Interviewer: What surface does this minibinder cover on its target, a YceI family protein from Bacteroidota?

The target sequence: MEQFRSFDQLRTNQLIIIRNGFFRPSFELSDGQFSYGKLSYGNIWKTTMILESAQKTWVIKRKAFFSRTLLIKDTYDIELGEVTPEILTRKVKLSMNNGFDAIYAYKKLFTRTFSLTSDQYGDILSVKTAMWGFKKPFEVSVDLDKLKTIPDMPLLVLLGVNLILIKQAQAAAAAGS

The starting binder: MDKEELARLSAAERRRLFLAAYLRMKAMARRYGISREFFRKGVDELRDSALEDMPQDRETIDAMIRELQ

Predicted complex (target, then binder):
């Protein structure tokens, strides 16, 4: 049984993502001492992504085989929101059924930082890709003041990581052709 | 994707799934400089797992692995 600490207990705005495994990885969200969540895959095809936290687990799937839209579901297969990449930009729109809307984006052309912002809350979190990290491929910054206001921050962090991983996989496919 | 969803895909779509999985492994192998032996073991594991999900594609998968290596 996985034990995750709640974000209510988080006392630092800097976290890391720890990779476990090489070809079938999982990704742990940690402050260096405690684990706050995990991203893993439900199959070898990586078409089902499982995001776990202390209180909740989410399942991420494509809306259809060729769709760029991802569905956010609970463990009862109830849709909670959608993630839609914009066609002409690198922005990714997040729309939760509870009314929370936000955008993931690289704010500069050559940045390694993937940021989540909303009109309502401003800058919420960012995920930075490490240049040479295998074991610690991502660094995460969160706004601690906004943790009390924005529900399910572990979902938002792990979803950001998941989106980067999808983009990396797409780039790998293009390069190998 | 469960076996039921896989059964609804065309043979071409299933080939694209396998190719995508193989290319992800190859990109990781290149990025971190792993040995050919370790990569080959990873491909063997991918093949075995893929045949568990898509046994009807055995010949196609084996042909793709020969061509891609």
């Amino acid at each position: 049984m996985e034990q995750f600490r709640s974000f209510d207990q988080l006392r630092t705005n800097q976290l890391i993502i720890i990779r476990n495994g090489f070809f079938r990885p999982s990704f742990e969200l940690s402050d260096g001492q405690f684990s706050y969540g995990k991203l893993s895959y439900g199959n070898i095809w990586k078409t089902t992504m499982i995001l776990e936290s202390a209180q909740k687990t989410w399942v991420i799937k494509r809306k259809a085989f060729f769709s760029r839209t991802l569905l956010i579901k609970d463990t009862y297969d109830i849709e909670l929101g959608e993630v839609t990449p914009e066609i002409l930009t690198r922005k990714v729109k997040l729309s939760m059924n509870n009314g929370f809307d936000a955008i993931y984006a690289y704010k500069k052309l050559f940045t390694r930082t993937f940021s989540l912002t909303s009109d309502q809350y401003g800058d919420i979190l960012s995920v930075k890709t490490a240049m040479w990290g295998f074991k610690k491929p991502f660094e995460v910054s969160v706004d601690l003041d906004k943790l009390k206001t924005i529900p399910d921050m572990p979902l938002l962090v792990l979803l950001g990581v998941n989106l980067i991983l999808i983009k990396q996989a797409q780039a790998a496919a293009a390069a190998g052709s | 994707m469960d076996k039921e969803e896989l059964a609804r895909l065309s043979a071409a779509e299933r080939r694209r799934l396998f190719l995508a999985a193989y290319l992800r492994m190859k990109a990781m192998a290149r990025r971190y400089g792993i040995s050919r032996e370790f990569f080959r073991k990873g491909v063997d594991e991918l093949r075995d797992s893929a045949l568990e999900d898509m046994p009807q594609d055995r010949e196609t998968i084996d042909a793709m692995i020969r061509e891609l290596q």

Designer: Mostly loops rich in aromatic residues: the target's Phe22, Phe23 and Phe134, its Trp45, and its Phe65 and Phe66. The binder meets them mainly with helices 2 and 3. Nothing here is measured in a lab; the structures are predicted, and each effect is judged from the computed interface.

Interviewer: Each step edits the parent, the best binder so far. What comes of Met25→Phe, Tyr32→His and Asp53→Ile?

Designer: Predicted binding is greatly reduced, with no reliable pose. In the parent, Met25 touches target Phe23, Tyr32 hydrogen-bonds to the backbone of target Gly133, and Asp53 hydrogen-bonds to target Trp45. Disturbing any of these could be responsible.

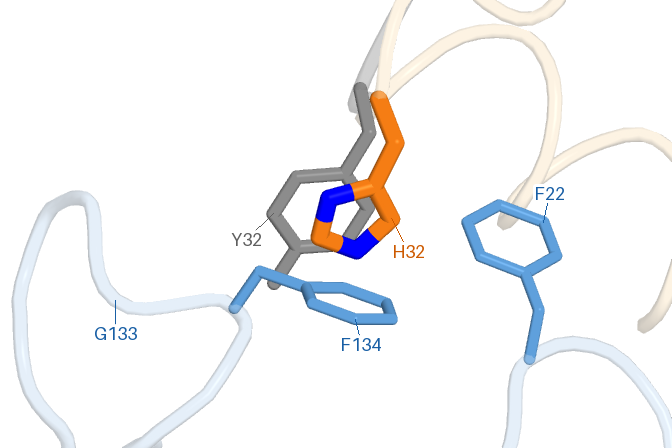
Tyr32→His on the parent's pose near target Phe22, Gly133 and Phe134, with the old side chain gray, the new one orange and the target blue. Throughout, dashed lines are the polar contacts of just the one model drawn; the discussion ignores those that don't recur across predictions.

Interviewer: And Met1→Thr with Glu13→Met?

Designer: That ranks better and becomes the parent. Thr1 gives up methionine's contacts with target Thr47, Thr48 and Phe65, while binder Asp2 gains a hydrogen bond to target Asn43. On helix 2, Met13 rests against target Phe66. A nonpolar chain plausibly suits that ring better than glutamate, though neither edit is isolated.

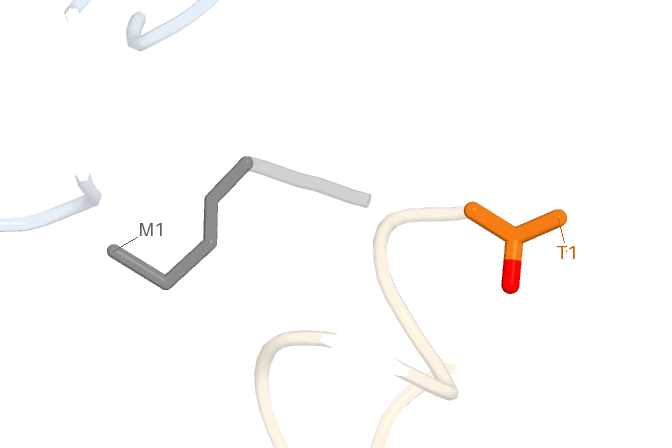
Met1→Thr, with the old binder laid onto the new pose and no target residue near enough to draw.

Interviewer: What about Phe38→Gln, on helix 3?

Designer: It is strongly disfavored. Phe38 lies against target Phe22 and Phe23, and with glutamine the binder cannot be placed confidently. A polar amide probably cannot replace that ring packing.

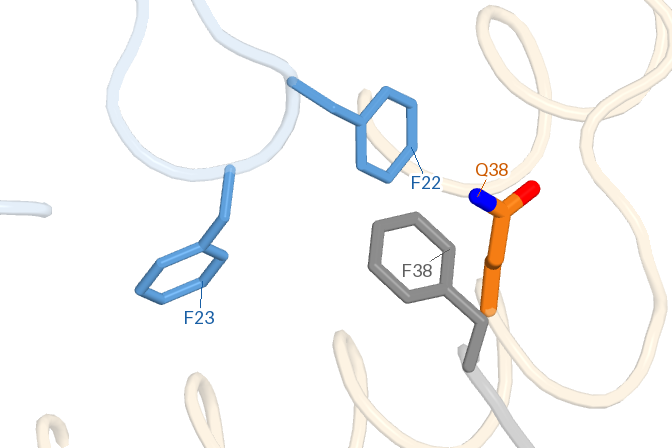
Phe38→Gln beside target Phe22 and Phe23.

Interviewer: Glu5→Gln, Ala50→Lys and Asp53→Glu?

Designer: They rank far worse, leaving the pose uncertain. The parent's Glu5 touches target Phe65, while Ala50 and Asp53 meet target Trp45. Longer side chains may crowd the tryptophan, but the effects cannot be separated.

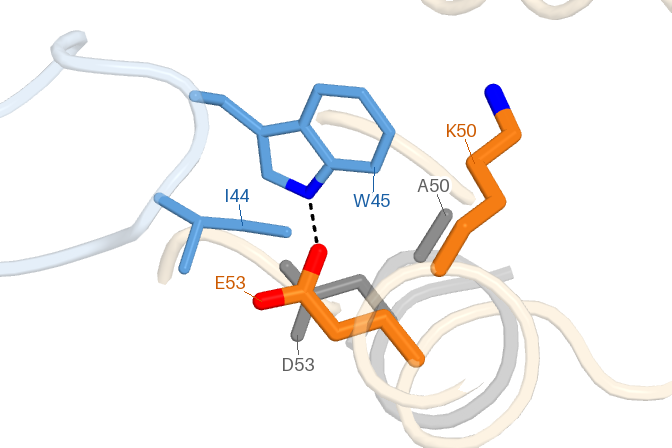
Ala50→Lys and Asp53→Glu beside target Ile44 and Trp45.

Interviewer: How do Glu5→Ile, Leu6→Ile and Arg24→Gln fare?

Designer: Predicted binding falls sharply, and no dependable complex emerges. Glu5 and Leu6 contact target Phe65 in the parent, Leu6 also meets Trp45, and Arg24 reaches target Ala169. Two beta-branched isoleucines might unsettle helix 1, or glutamine might cover too little surface.

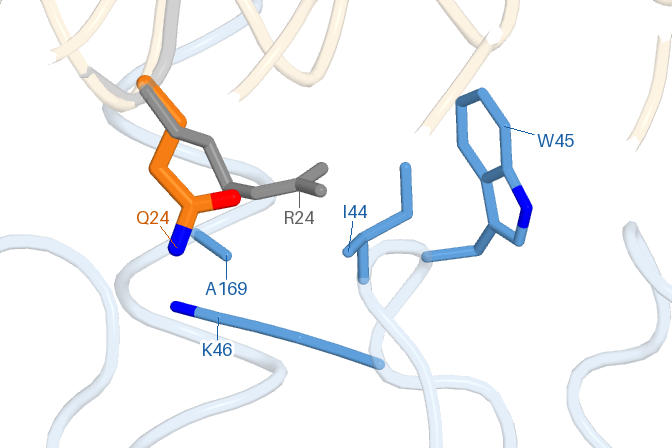
Arg24→Gln on the parent's pose, with target Ile44, Trp45, Lys46 and Ala169.

Interviewer: And Met54→Tyr, in the loop after helix 3?

Designer: Predicted binding is improved, and the edit is kept. Both side chains touch target Trp45, but a ring may fit its flat indole better. Elsewhere, binder Asp2 gains a hydrogen bond to target Thr48 and a salt bridge with Lys61, while some packing against target Phe65 and Phe66 is lost.

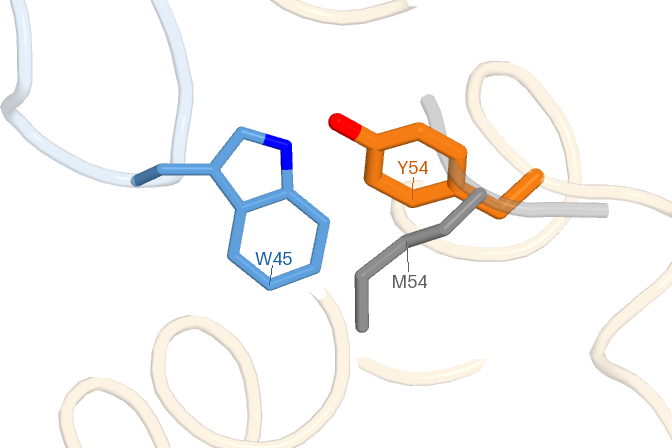
Met54→Tyr beside target Trp45.

Interviewer: What happens with Met28→Val and Thr60→Ser?

Designer: The pair ranks far worse. Met28, on helix 2, reaches target Arg19, Phe22 and Phe134; valine meets target Gln168 instead, in a shifted pose. The shorter chain may leave a gap. Position 60, on helix 4, has no lasting target contact either way.

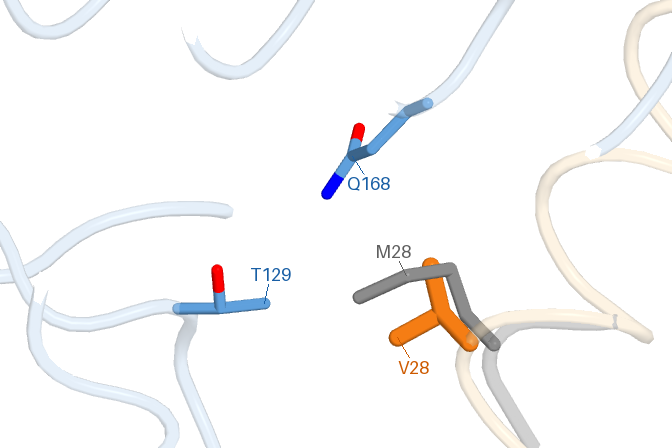
Met28→Val with target Thr129 and Gln168, the old binder laid onto the new pose.

Interviewer: Leu17→Asp, Arg24→Ile and Arg31→Met, all on helix 2?

Designer: The calculation heavily disfavors them and finds no trustworthy pose. The parent's Leu17 touches target Trp45 and Phe65, and its two arginines hydrogen-bond to the target backbone at Trp45 and Met131. Burying aspartate among rings is a likely cost, though not isolated here.

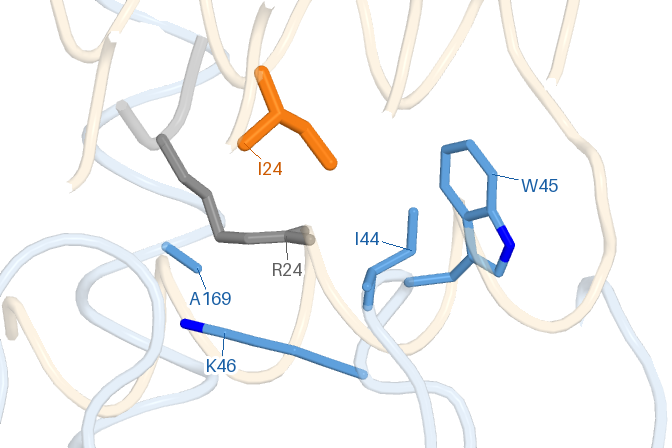
Arg24→Ile on the parent's pose, with target Ile44, Trp45, Lys46 and Ala169.

Interviewer: What about Thr1→Met, Met13→Glu and Met25→Lys?

Designer: That step ranks much worse. Met1 regains target Thr47, Thr48 and Phe65, but binder Asp2 loses its hydrogen bonds. Glu13 still touches target Phe65 and Phe66, and Lys25 target Phe23, so those contacts survive with charged residues that probably suit the rings less well.

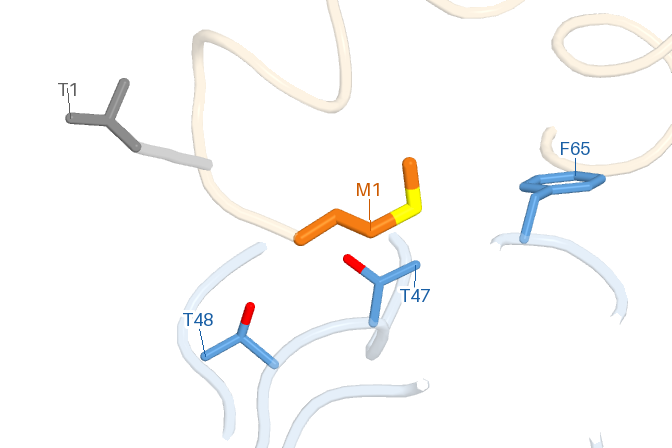
Thr1→Met with target Thr47, Thr48 and Phe65, the old binder laid onto the new pose.

Interviewer: And Arg30→His with Ala50→Ser?

Designer: Predicted binding is greatly reduced. Position 30, on helix 2, makes no steady contact before or after, and Ser50 touches target Trp45 as alanine does. The contacts don't explain the drop.

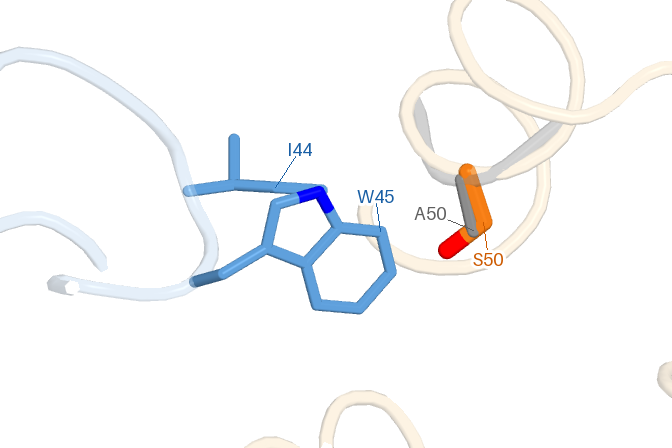
Ala50→Ser beside target Ile44 and Trp45.

Interviewer: How about Met28→Val, Ile34→Met and Thr60→Ser?

Designer: This is favored, and all three carry forward. Val28 loses target Arg19 but keeps Phe22 and Phe134. In the loop after helix 2, Met34 keeps target Phe22 and trades Phe23 for Phe134. Binder Glu45 and Leu46 pick up Phe23, while Tyr32 loses its hydrogen bond.

The same parent with only the other two edits ranks far worse, so Ile34→Met makes the difference in this combination. Its longer, flexible chain may fill the space valine leaves.

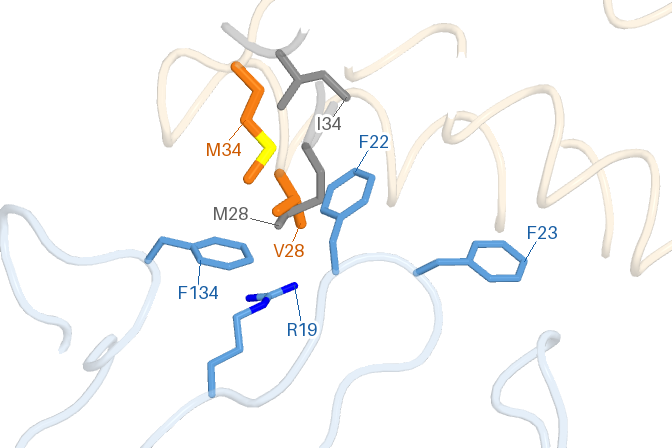
Met28→Val and Ile34→Met with target Arg19, Phe22, Phe23 and Phe134.

Interviewer: Tyr32→Gln, Gly42→Val and Asp53→Tyr?

Designer: They rank far worse, without a credible placement. In the parent, Tyr32 covers target Gly133 and Phe134, Gly42 grazes target Phe22 and Phe23, and Asp53 hydrogen-bonds to target Trp45. Lost contacts or added bulk on helix 3 could each contribute.

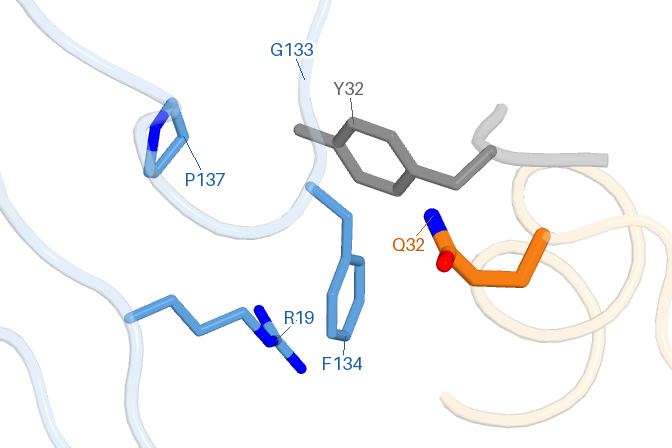
Tyr32→Gln with target Arg19, Gly133, Phe134 and Pro137.

Interviewer: What does Phe18→Leu do, on helix 2?

Designer: It reduces predicted binding steeply, and the pose becomes unreliable. Phe18 sits against target Trp45. Leucine is also hydrophobic, so the ring's size or shape seems to matter.

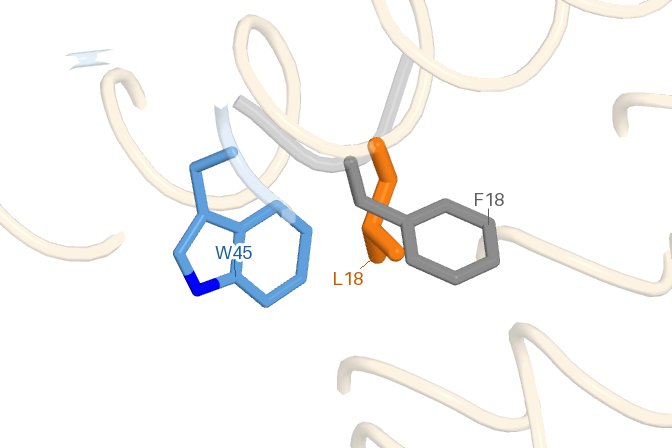
Phe18→Leu on the parent's pose, beside target Trp45.

Interviewer: And Arg16→Glu, on the same helix?

Designer: It is strongly disfavored, with no convincing complex. Arg16 lies along target Phe65 and Phe66. Its long chain and positive charge can suit aromatic faces, which shorter, negative glutamate probably cannot match.

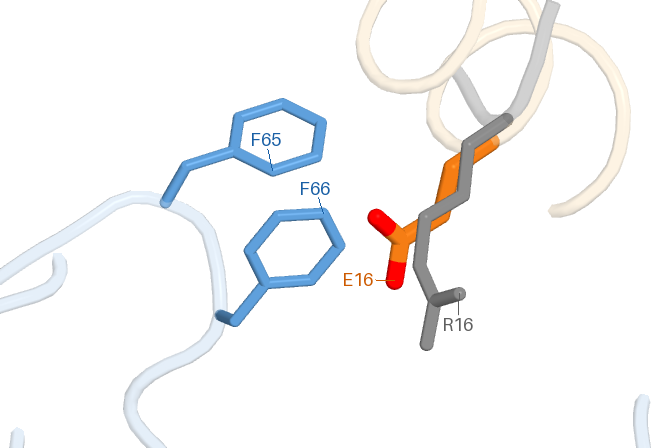
Arg16→Glu on the parent's pose, beside target Phe65 and Phe66.

Interviewer: What about Arg24→Trp?

Designer: Predicted binding is essentially unchanged, so the parent stays. Tryptophan keeps the packing against target Lys46 and Ala169. It loses the hydrogen bond to target Trp45's backbone but removes a positive charge near Lys46, and binder Arg31 gains a hydrogen bond to target Ala130's backbone. These changes may cancel.

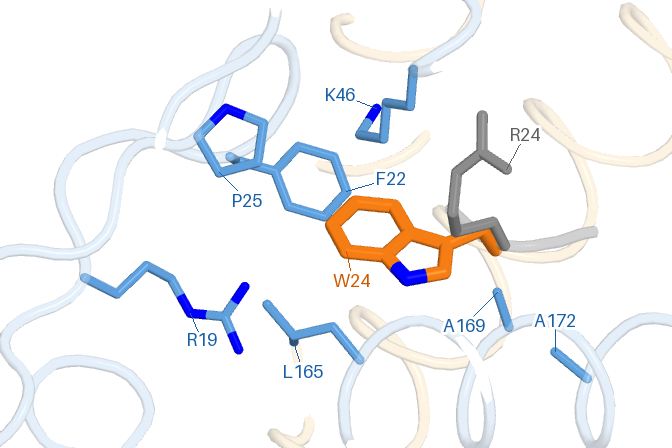
Arg24→Trp among target residues including Phe22, Lys46 and Ala169.

Interviewer: And Leu9→Val, Leu46→Phe and Ala50→Leu?

Designer: They rank far below the parent, with the binder's position unresolved. Leu9, in a loop, touches target Phe65 in the parent, while Leu46 and Ala50 meet target Phe23 and Trp45 respectively. Helix 3 may lack room for larger residues, though no single edit can be blamed.

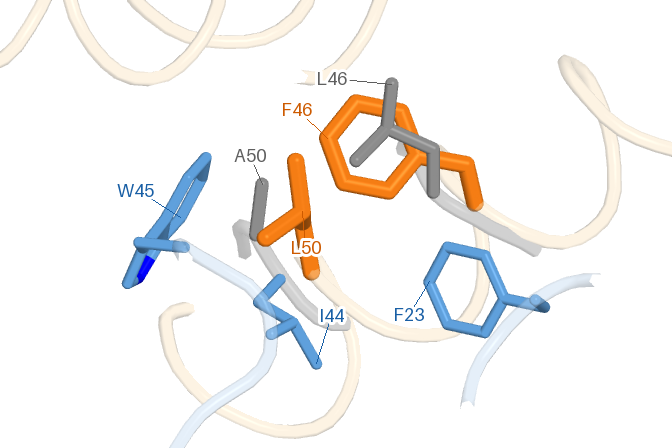
Leu46→Phe and Ala50→Leu on the parent's pose, with target Phe23, Ile44 and Trp45.

Interviewer: Which design ranks best overall?

Designer: The one carrying Met1→Thr, Glu13→Met, Met28→Val, Ile34→Met, Met54→Tyr and Thr60→Ser. It ranks far better than the start, with a confidently predicted interface.

Its sequence: TDKEELARLSAAMRRRLFLAAYLRMKAVARRYGMSREFFRKGVDELRDSALEDYPQDRESIDAMIRELQ

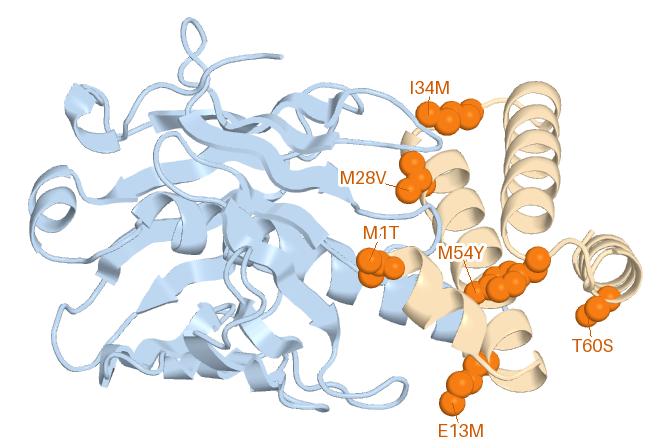
The final complex, target pale blue and binder pale orange, with side chains that differ from the start as orange spheres.

Interviewer: So what does this target want from a binder?

Designer: The predictions favor close, mostly nonpolar cover for its aromatic loops. Around target Trp45, that means rings at binder positions 18 and 54, alongside Leu17, a small Ala50 and a hydrogen-bonding Asp53. At target Phe22, Phe23 and Phe134, they favor binder Phe38, and Met34 when position 28 is valine, with Met25, Tyr32 and Leu46 completing the cover. At target Phe65 and Phe66, they favor binder Arg16, accompanied by Met13. Binder Asp2 adds polar contacts, and position 24 accepts arginine or tryptophan.

Single edits argue against removing the rings at 18 and 38 or reversing the charge at 16. Combined edits suggest, less firmly, avoiding charge at 17 and 25, anything larger than alanine at 50, and replacements for Asp53.